The surface this nanobody covered was mostly helix, with a few loops at its edges, and it mixed acidic and basic side chains with hydrophobic ones. It belongs to a MmcQ/YjbR family DNA-binding protein. Every structure here was computed, and every verdict on binding comes from those models, with nothing measured.

The target: MAVIEDVRALGTQLERSYPVYVHGRLKFRVGQIVYVAFSLDESVMGFAFPKEERAALVGGDPRKFQMPSATDLRFNWVHADLASLEPAEARELVVDAWRMVVPQKLARAYDLAHPDGPG

The starting nanobody: QVQLVESGGGLVQAGDSLRLSCAASGRTGYSYSIGWFRQALGKEREFVAVISVRYGITYYTDSVKGRFTISRDNAKNTVYLQMNSLKPEDTAVYYCARLNRLVLQGSPPTDEYDYWGQGTQVTVSS

Structure prediction before any mutation:
């Protein structure tokens, strides 16, 4: 079962990524794009994910993944219950979201340097 | 530290079906994908289908849509390629390969897959 501490370091360490707090909620950004965000109680991780594939993800494991709020449906965004994730799973999802918001060349350079994933 | 073993290839007639299996072992991760590729004699290896194994997201090349289905059995750590309505142009060596991430917008280039099986021959006679 994952907690926010399992992914906090990635928000700082991934290239061009930095953490910010907005009204007490942690977010990871590249430039002006938020690609990961946490609920105030840290139980939910929102993350960038293609909206075209989102229904299949949620339908496949609705205890783990949930649709975003109505106002966020237009964005490439989905929610996960952190406690339902393994720590390594949560880290891999953060890297997947980061890949969506950086140039493909940068994402490929990361993948070559990390053949076994983020850890 | 991932090993992939294909099975299920063979000689069949046009219109027949085959099911290929790709058994994975070792440290696969959570956000990994298994793709099927094929290489006909004298041609480059080409993408056929890919599945994000734990999450079930799939993509297919256009020439196999509606005929081939990629699926997984998580209990057996095995990915399948069900090939129906086979045609002589489907004749090739079929390979499975691992990608260390989810597929989000179709298959990335072949050189991004890091572990490959040895291949299984599929021959479709007319």
């Amino acid at each position: 079962m994952a907690v926010i501490e399992d992914v906090r370091a990635l928000g700082t360490q991934l290239e061009r990524s930095y953490p910010v707090y907005v009204h007490g909620r942690l977010k990871f950004r590249v430039g002006q794009i938020v690609y990961v965000a946490f609920s105030l109680d840290e139980s939910v991780m929102g993350f960038a994910f293609p909206k075209e594939e989102r229904a299949a993800l949620v339908g496949g494991d609705p205890r783990k993944f949930q649709m975003p709020s109505a106002t966020d449906l237009r964005f490439n965004w989905v929610h996960a219950d952190l406690a339902s994730l393994e720590p390594a799973e949560a880290r891999e999802l953060v890297v997947d979201a980061w890949r969506m918001v950086v140039p493909q060349k940068l994402a490929r350079a990361y993948d070559l340097a990390h053949p076994d994933g983020p850890g | 530290q991932v090993q992939l073993v294909e099975s299920g290839g063979g000689l069949v007639q046009a219109g027949d079906s085959l099911r290929l299996s790709c058994a994975a072992s070792g440290r696969t991760g959570y956000s990994y994908s298994i793709g099927w590729f094929r290489q006909a004699l004298g041609k480059e290896r080409e993408f056929v289908a890919v599945i994000s194994v734990r999450y079930g997201i799939t993509y297919y090349t256009d020439s196999v849509k509606g005929r081939f289905t990629i699926s997984r059995d998580n209990a057996k750590n095995t990915v399948y390629l069900q090939m129906n309505s086979l045609k002589p142009e489907d004749t090739a060596v079929y390979y499975c390969a691992r990608l260390n991430r989810l597929v989000l917008q179709g298959s990335p280039p072949t050189d991004e897959y890091d572990y490959w099986g040895q291949g299984t021959q599929v021959t479709v006679s007319s």

Residues are numbered sequentially along each chain, not by an antibody scheme. Each round edited the nanobody and compared the result with the baseline, the best design up to then.

Round 1 tried R27K+Y30H+I57Y, which, if tested, would be expected to fall behind the baseline. In CDR1, Y30 had rested against target E86, A88, E89 and E92, while R27 only grazed target D116. In CDR2, I57 had leaned on target E53. The variant could not be placed reliably, so its contacts offered no explanation.

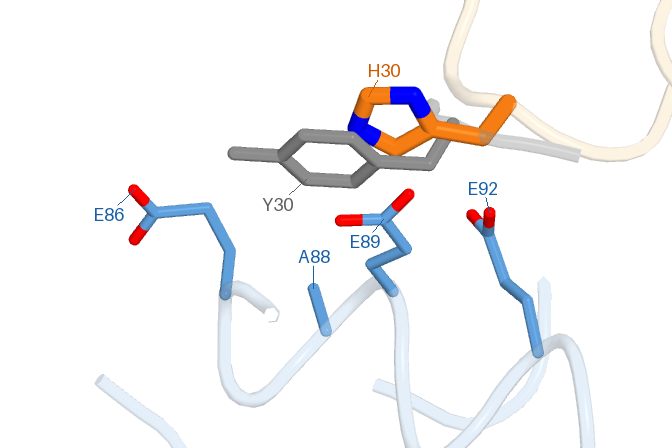
Y30H near target E86, A88, E89 and E92, with the old side chain gray, the new one orange and the target blue. Only one of the repeated predictions is pictured each time, with dashes for its possible hydrogen bonds; only those that persist from model to model count as bonds in the text.

For S31V+L102F in round 2, the predicted change in binding was a decrease. The binder's S31 had hydrogen-bonded to target D96, which a valine side chain cannot do, and CDR3's L102 had rested against the same aspartate. Again no dependable pose emerged.

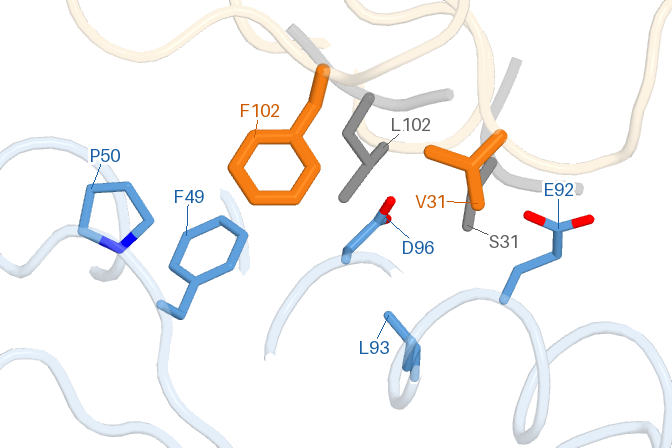
S31V+L102F near target F49, E92, L93 and D96.

Round 3's Y30A+D111G brought a decline in modelled affinity. Alanine removed the ring lying on target E86, A88, E89 and E92, and glycine removed the CDR3 charge that paired with target R108. With the pose uncertain, neither loss could be singled out.

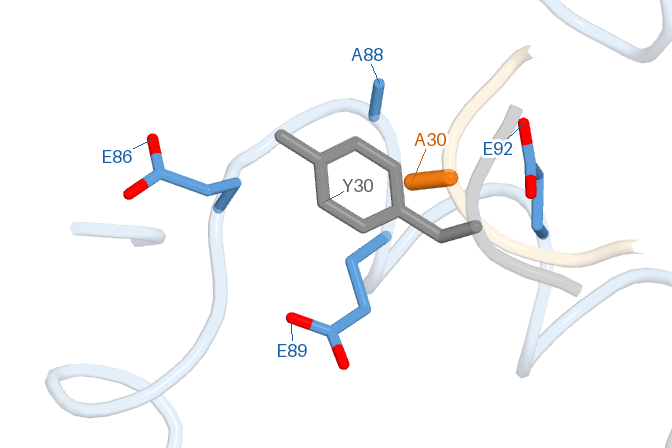
Y30A laid onto the earlier pose, near target E86, A88, E89 and E92.

In round 4, S31H+I57G+R101Y was predicted to trail the baseline. It replaced the serine bonded to target D96, the isoleucine against target E53, and a CDR3 arginine that sat near the like charge of target R99 but formed a salt bridge with target D111. This variant also lacked a trustworthy pose.

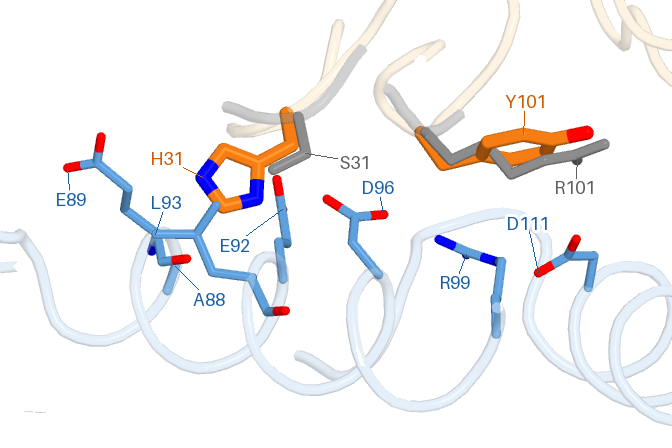
S31H+R101Y laid onto the earlier pose, near target E92, D96, R99 and D111.

Round 5 made V103I+Q105R+D114Y, all in CDR3, and predicted binding rose sharply. These positions had contributed little contact before. Now, in a shifted pose, I103 nestled against target F49, P50, D96 and M100, a largely hydrophobic patch suited to isoleucine. R105 formed a salt bridge with target E52 and a backbone hydrogen bond to E53, and Y114 lay against target D111 and L112. The three could not be credited separately, and all entered the baseline.

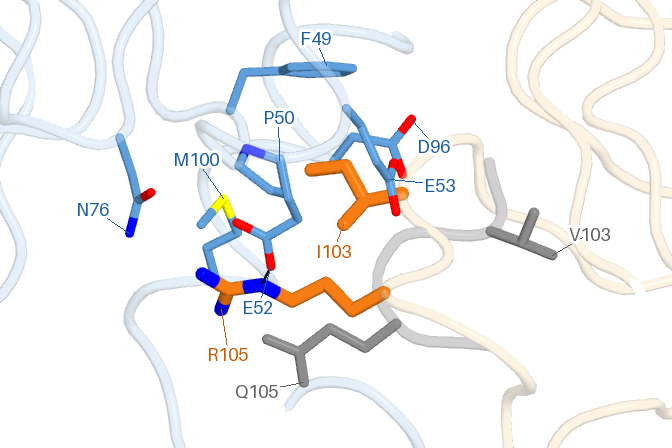
V103I+Q105R near target F49, P50, E52, E53, D96 and M100.

With N100Q+L102G in round 6, modelled affinity declined steeply. The binder's N100 had hydrogen-bonded to the backbone of target P115. The longer glutamine lost that bond and lay against target D116 and G117. Glycine 102 kept its backbone bond to target D96 but gave up contact with F49, and the pose moved.

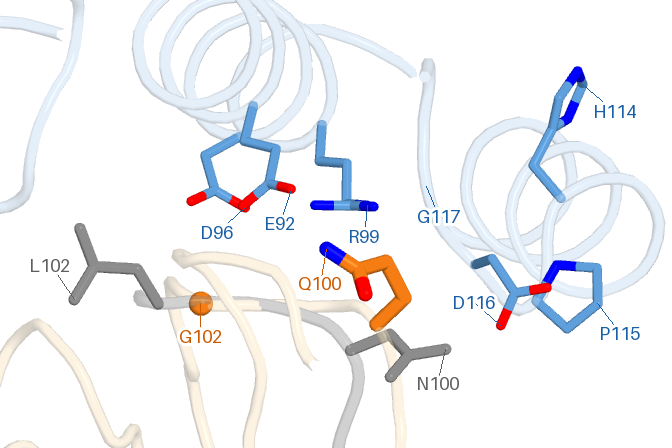
N100Q+L102G near target D96, R99, P115, D116 and G117.

Round 7 tried N100Q+L102G+P109N, also expected to land far behind the baseline. Q100 found a hydrogen bond to target E92 but still missed P115, and CDR3's position 109 had no stable contact before or after. The pose moved again, and the binder's Y55 and Y59 lost hydrogen bonds to target E89 and E53.

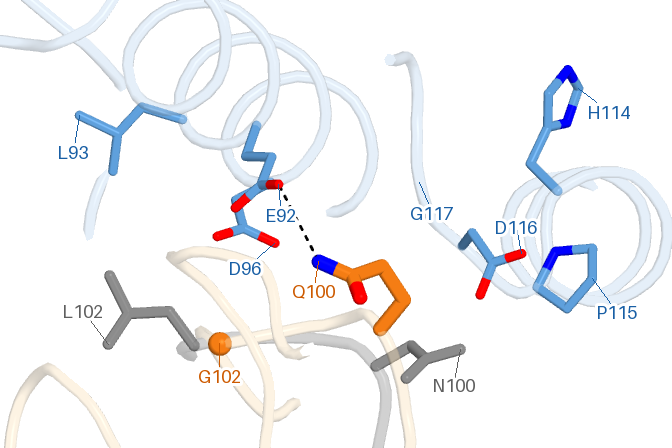
N100Q+L102G near target E92, D96, P115, D116 and G117.

For S52N+P109N in round 8, predicted binding increased. Neither CDR2's position 52 nor position 109 touched the target consistently, so direct contacts did not explain it. Elsewhere, the binder's R54 gained a salt bridge with target E92, while Y30 left E86 and E89. The edits may have acted through loop shape, and both were kept.

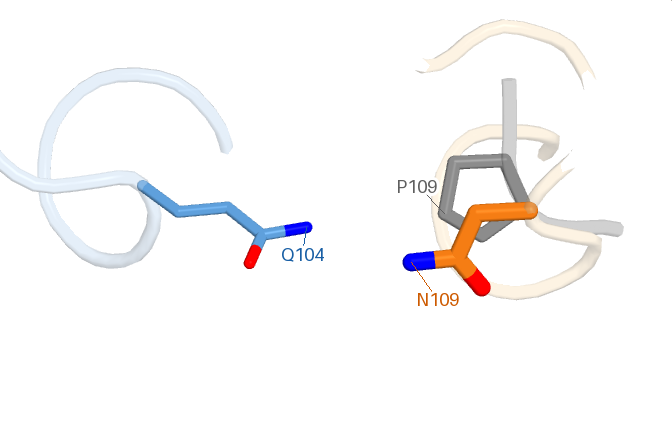
P109N near target Q104.

Round 9's R54T+R98T+R105V caused a large decline in modelled affinity. Binder R54 lost its salt bridge with target E92, and R98 lost its hydrogen bond to the P115 backbone. Valine 105 kept the backbone bond to target E53 but dropped the links to E52 and N76. Stripping three long, positive side chains from a largely acidic site was probably costly, though their shares were unknown.

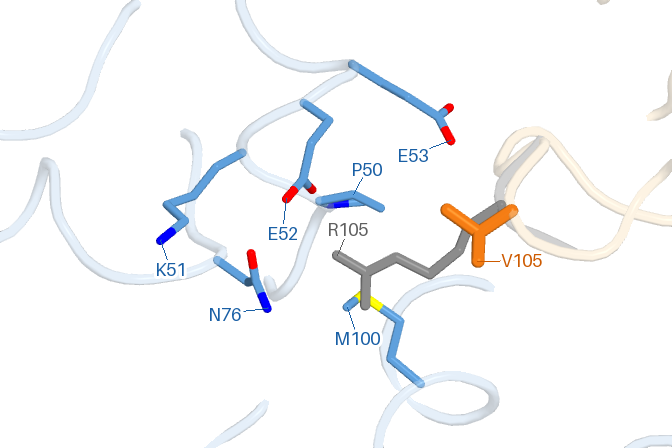
R105V near target P50, E52, E53 and N76.

In round 10, I103V+S107A+Y114D was predicted to come out about level, and the baseline stayed. Valine 103 still reached target F49 and P50 and bonded to D96 through its backbone, but no longer touched M100. Aspartate 114 lost the tyrosine's contacts with target R108 and D111, and position 107 remained uninvolved. Undoing two of round 5's edits so cheaply hinted that Q105R had mattered most there.

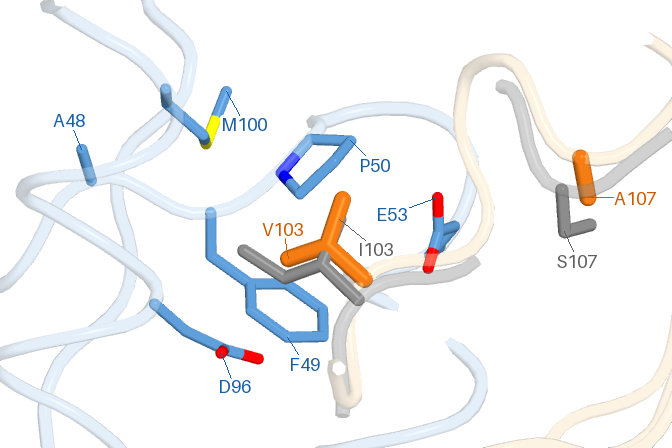
I103V+S107A near target F49, P50, D96 and M100.

Round 11 tried Y30G+S31G+L102G, and predicted binding went up. Position 30 gave up its packing on target E92, D116 and G117, yet G31 and G102 kept their backbone bonds to target E92 and D96. Binder R105 exchanged its links to target E52 and N76 for contact with M100. Glycine may have let the loops settle more comfortably against these acids. All three edits joined the baseline, which pointed to N100Q as the likelier problem in rounds 6 and 7.

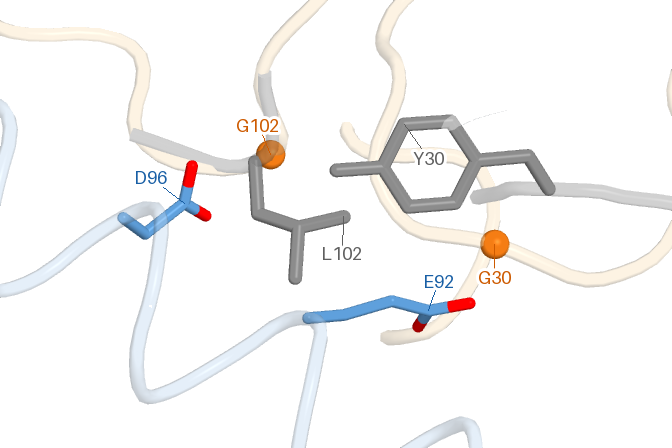
Y30G+L102G near target E92 and D96, with the earlier binder laid onto the variant's pose.

With G102R+D111E in round 12, modelled affinity fell a long way. Arginine might seem a natural partner for target D96, but it only brushed that residue, and the backbone bond disappeared. The binder's E111 kept its backbone bond to target R108, so disruption at 102 seemed the more likely cause.

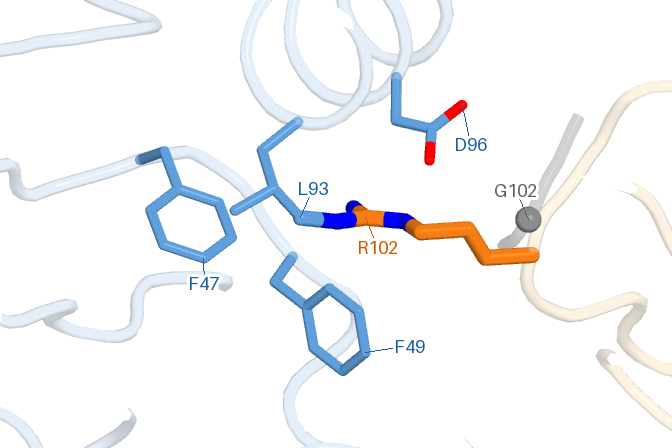
G102R near target F47, F49, L93 and D96.

Round 13's G31K+L104K was expected to rank well below the baseline. K31 kept the backbone bond to target E92 but formed no salt bridge. In CDR3, L104 had lain against target E53 and bonded to it through the backbone, whereas lysine hardly reached it. Binder I103 also lost contact with target P50. Positive charge alone apparently could not make up for a poorer fit.

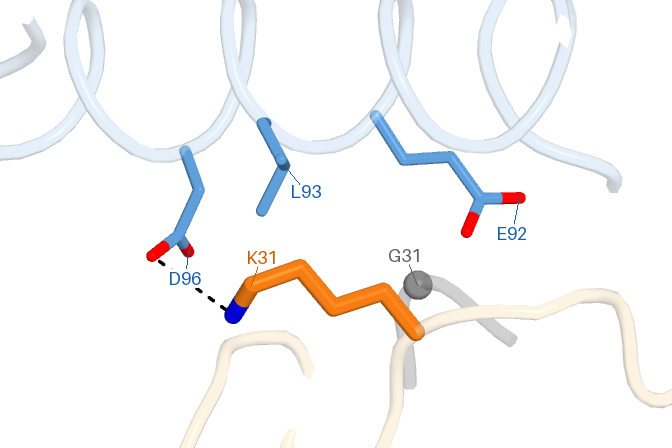
G31K near target E92, L93 and D96.

For Y114F+Y115R in round 14, predicted binding was essentially unchanged, and neither edit was kept. Phenylalanine lost the tyrosine's contacts with target R108, D111 and L112, while binder position 115 only skimmed target P115 either way. As in round 10, this end of CDR3 looked tolerant.

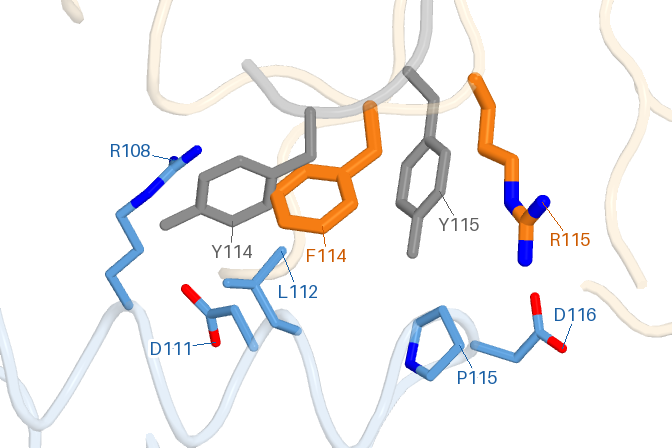
Y114F+Y115R near target R108, D111, L112 and P115.

Round 15 made G30A+G31S+Y55L, and modelled affinity dropped heavily. A30 gained a backbone bond to target E92, and S31 a hydrogen bond to D96. In CDR2, however, Y55 had spanned target L57, F65, E89 and L93 and hydrogen-bonded to E89, while leucine reached only L57. Losing the ring and its hydroxyl was the likeliest cause, though the edit was never tried alone.

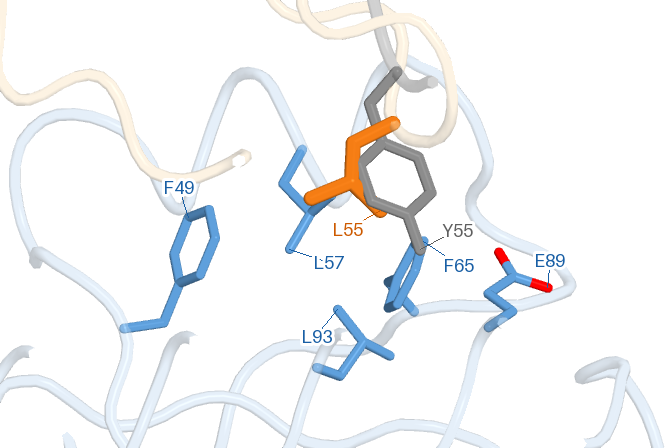
Y55L near target F49, L57, F65, E89 and L93.

The best design overall came from round 11 and carried Y30G+S31G+S52N+L102G+V103I+Q105R+P109N+D114Y. It had a confidently modelled interface and was predicted to bind far better than the start.

Its sequence: QVQLVESGGGLVQAGDSLRLSCAASGRTGGGYSIGWFRQALGKEREFVAVINVRYGITYYTDSVKGRFTISRDNAKNTVYLQMNSLKPEDTAVYYCARLNRGILRGSPNTDEYYYWGQGTQVTVSS

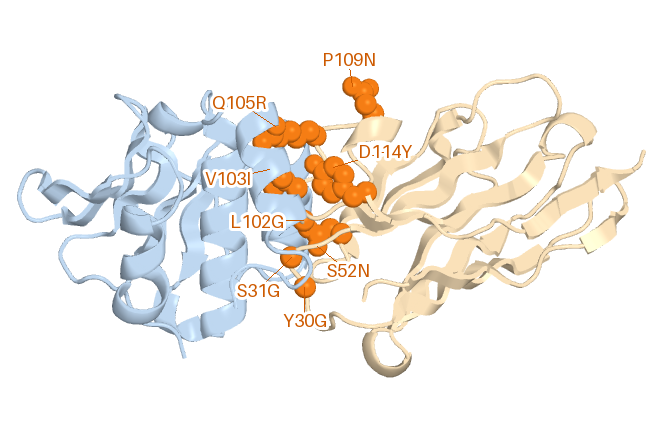
The final complex, with the target pale blue, the binder pale orange and the side chains changed from the start as orange spheres.

For this target, the predictions favor a binder whose CDR3 runs close along the surface, with positions 100 and 102 to 105 making backbone hydrogen bonds to target R99, D96 and E53. That stretch did best with asparagine at 100, glycine at 102, isoleucine or valine at 103 against target F49 and P50, leucine at 104 and arginine at 105. They also favor binder tyrosine 55 on the patch around target L57, F65 and L93, arginines at 54 and 98 reaching target E92 and P115, and glycines at 30 and 31 beside E92. Binder positions 114 and 115 appear more forgiving.

The models argue against glutamine at binder position 100, bulky replacements at 31 or 102, lysine at 104, leucine at 55, and removing the interface arginines together. Since every round combined edits, these preferences remain inferences about individual positions.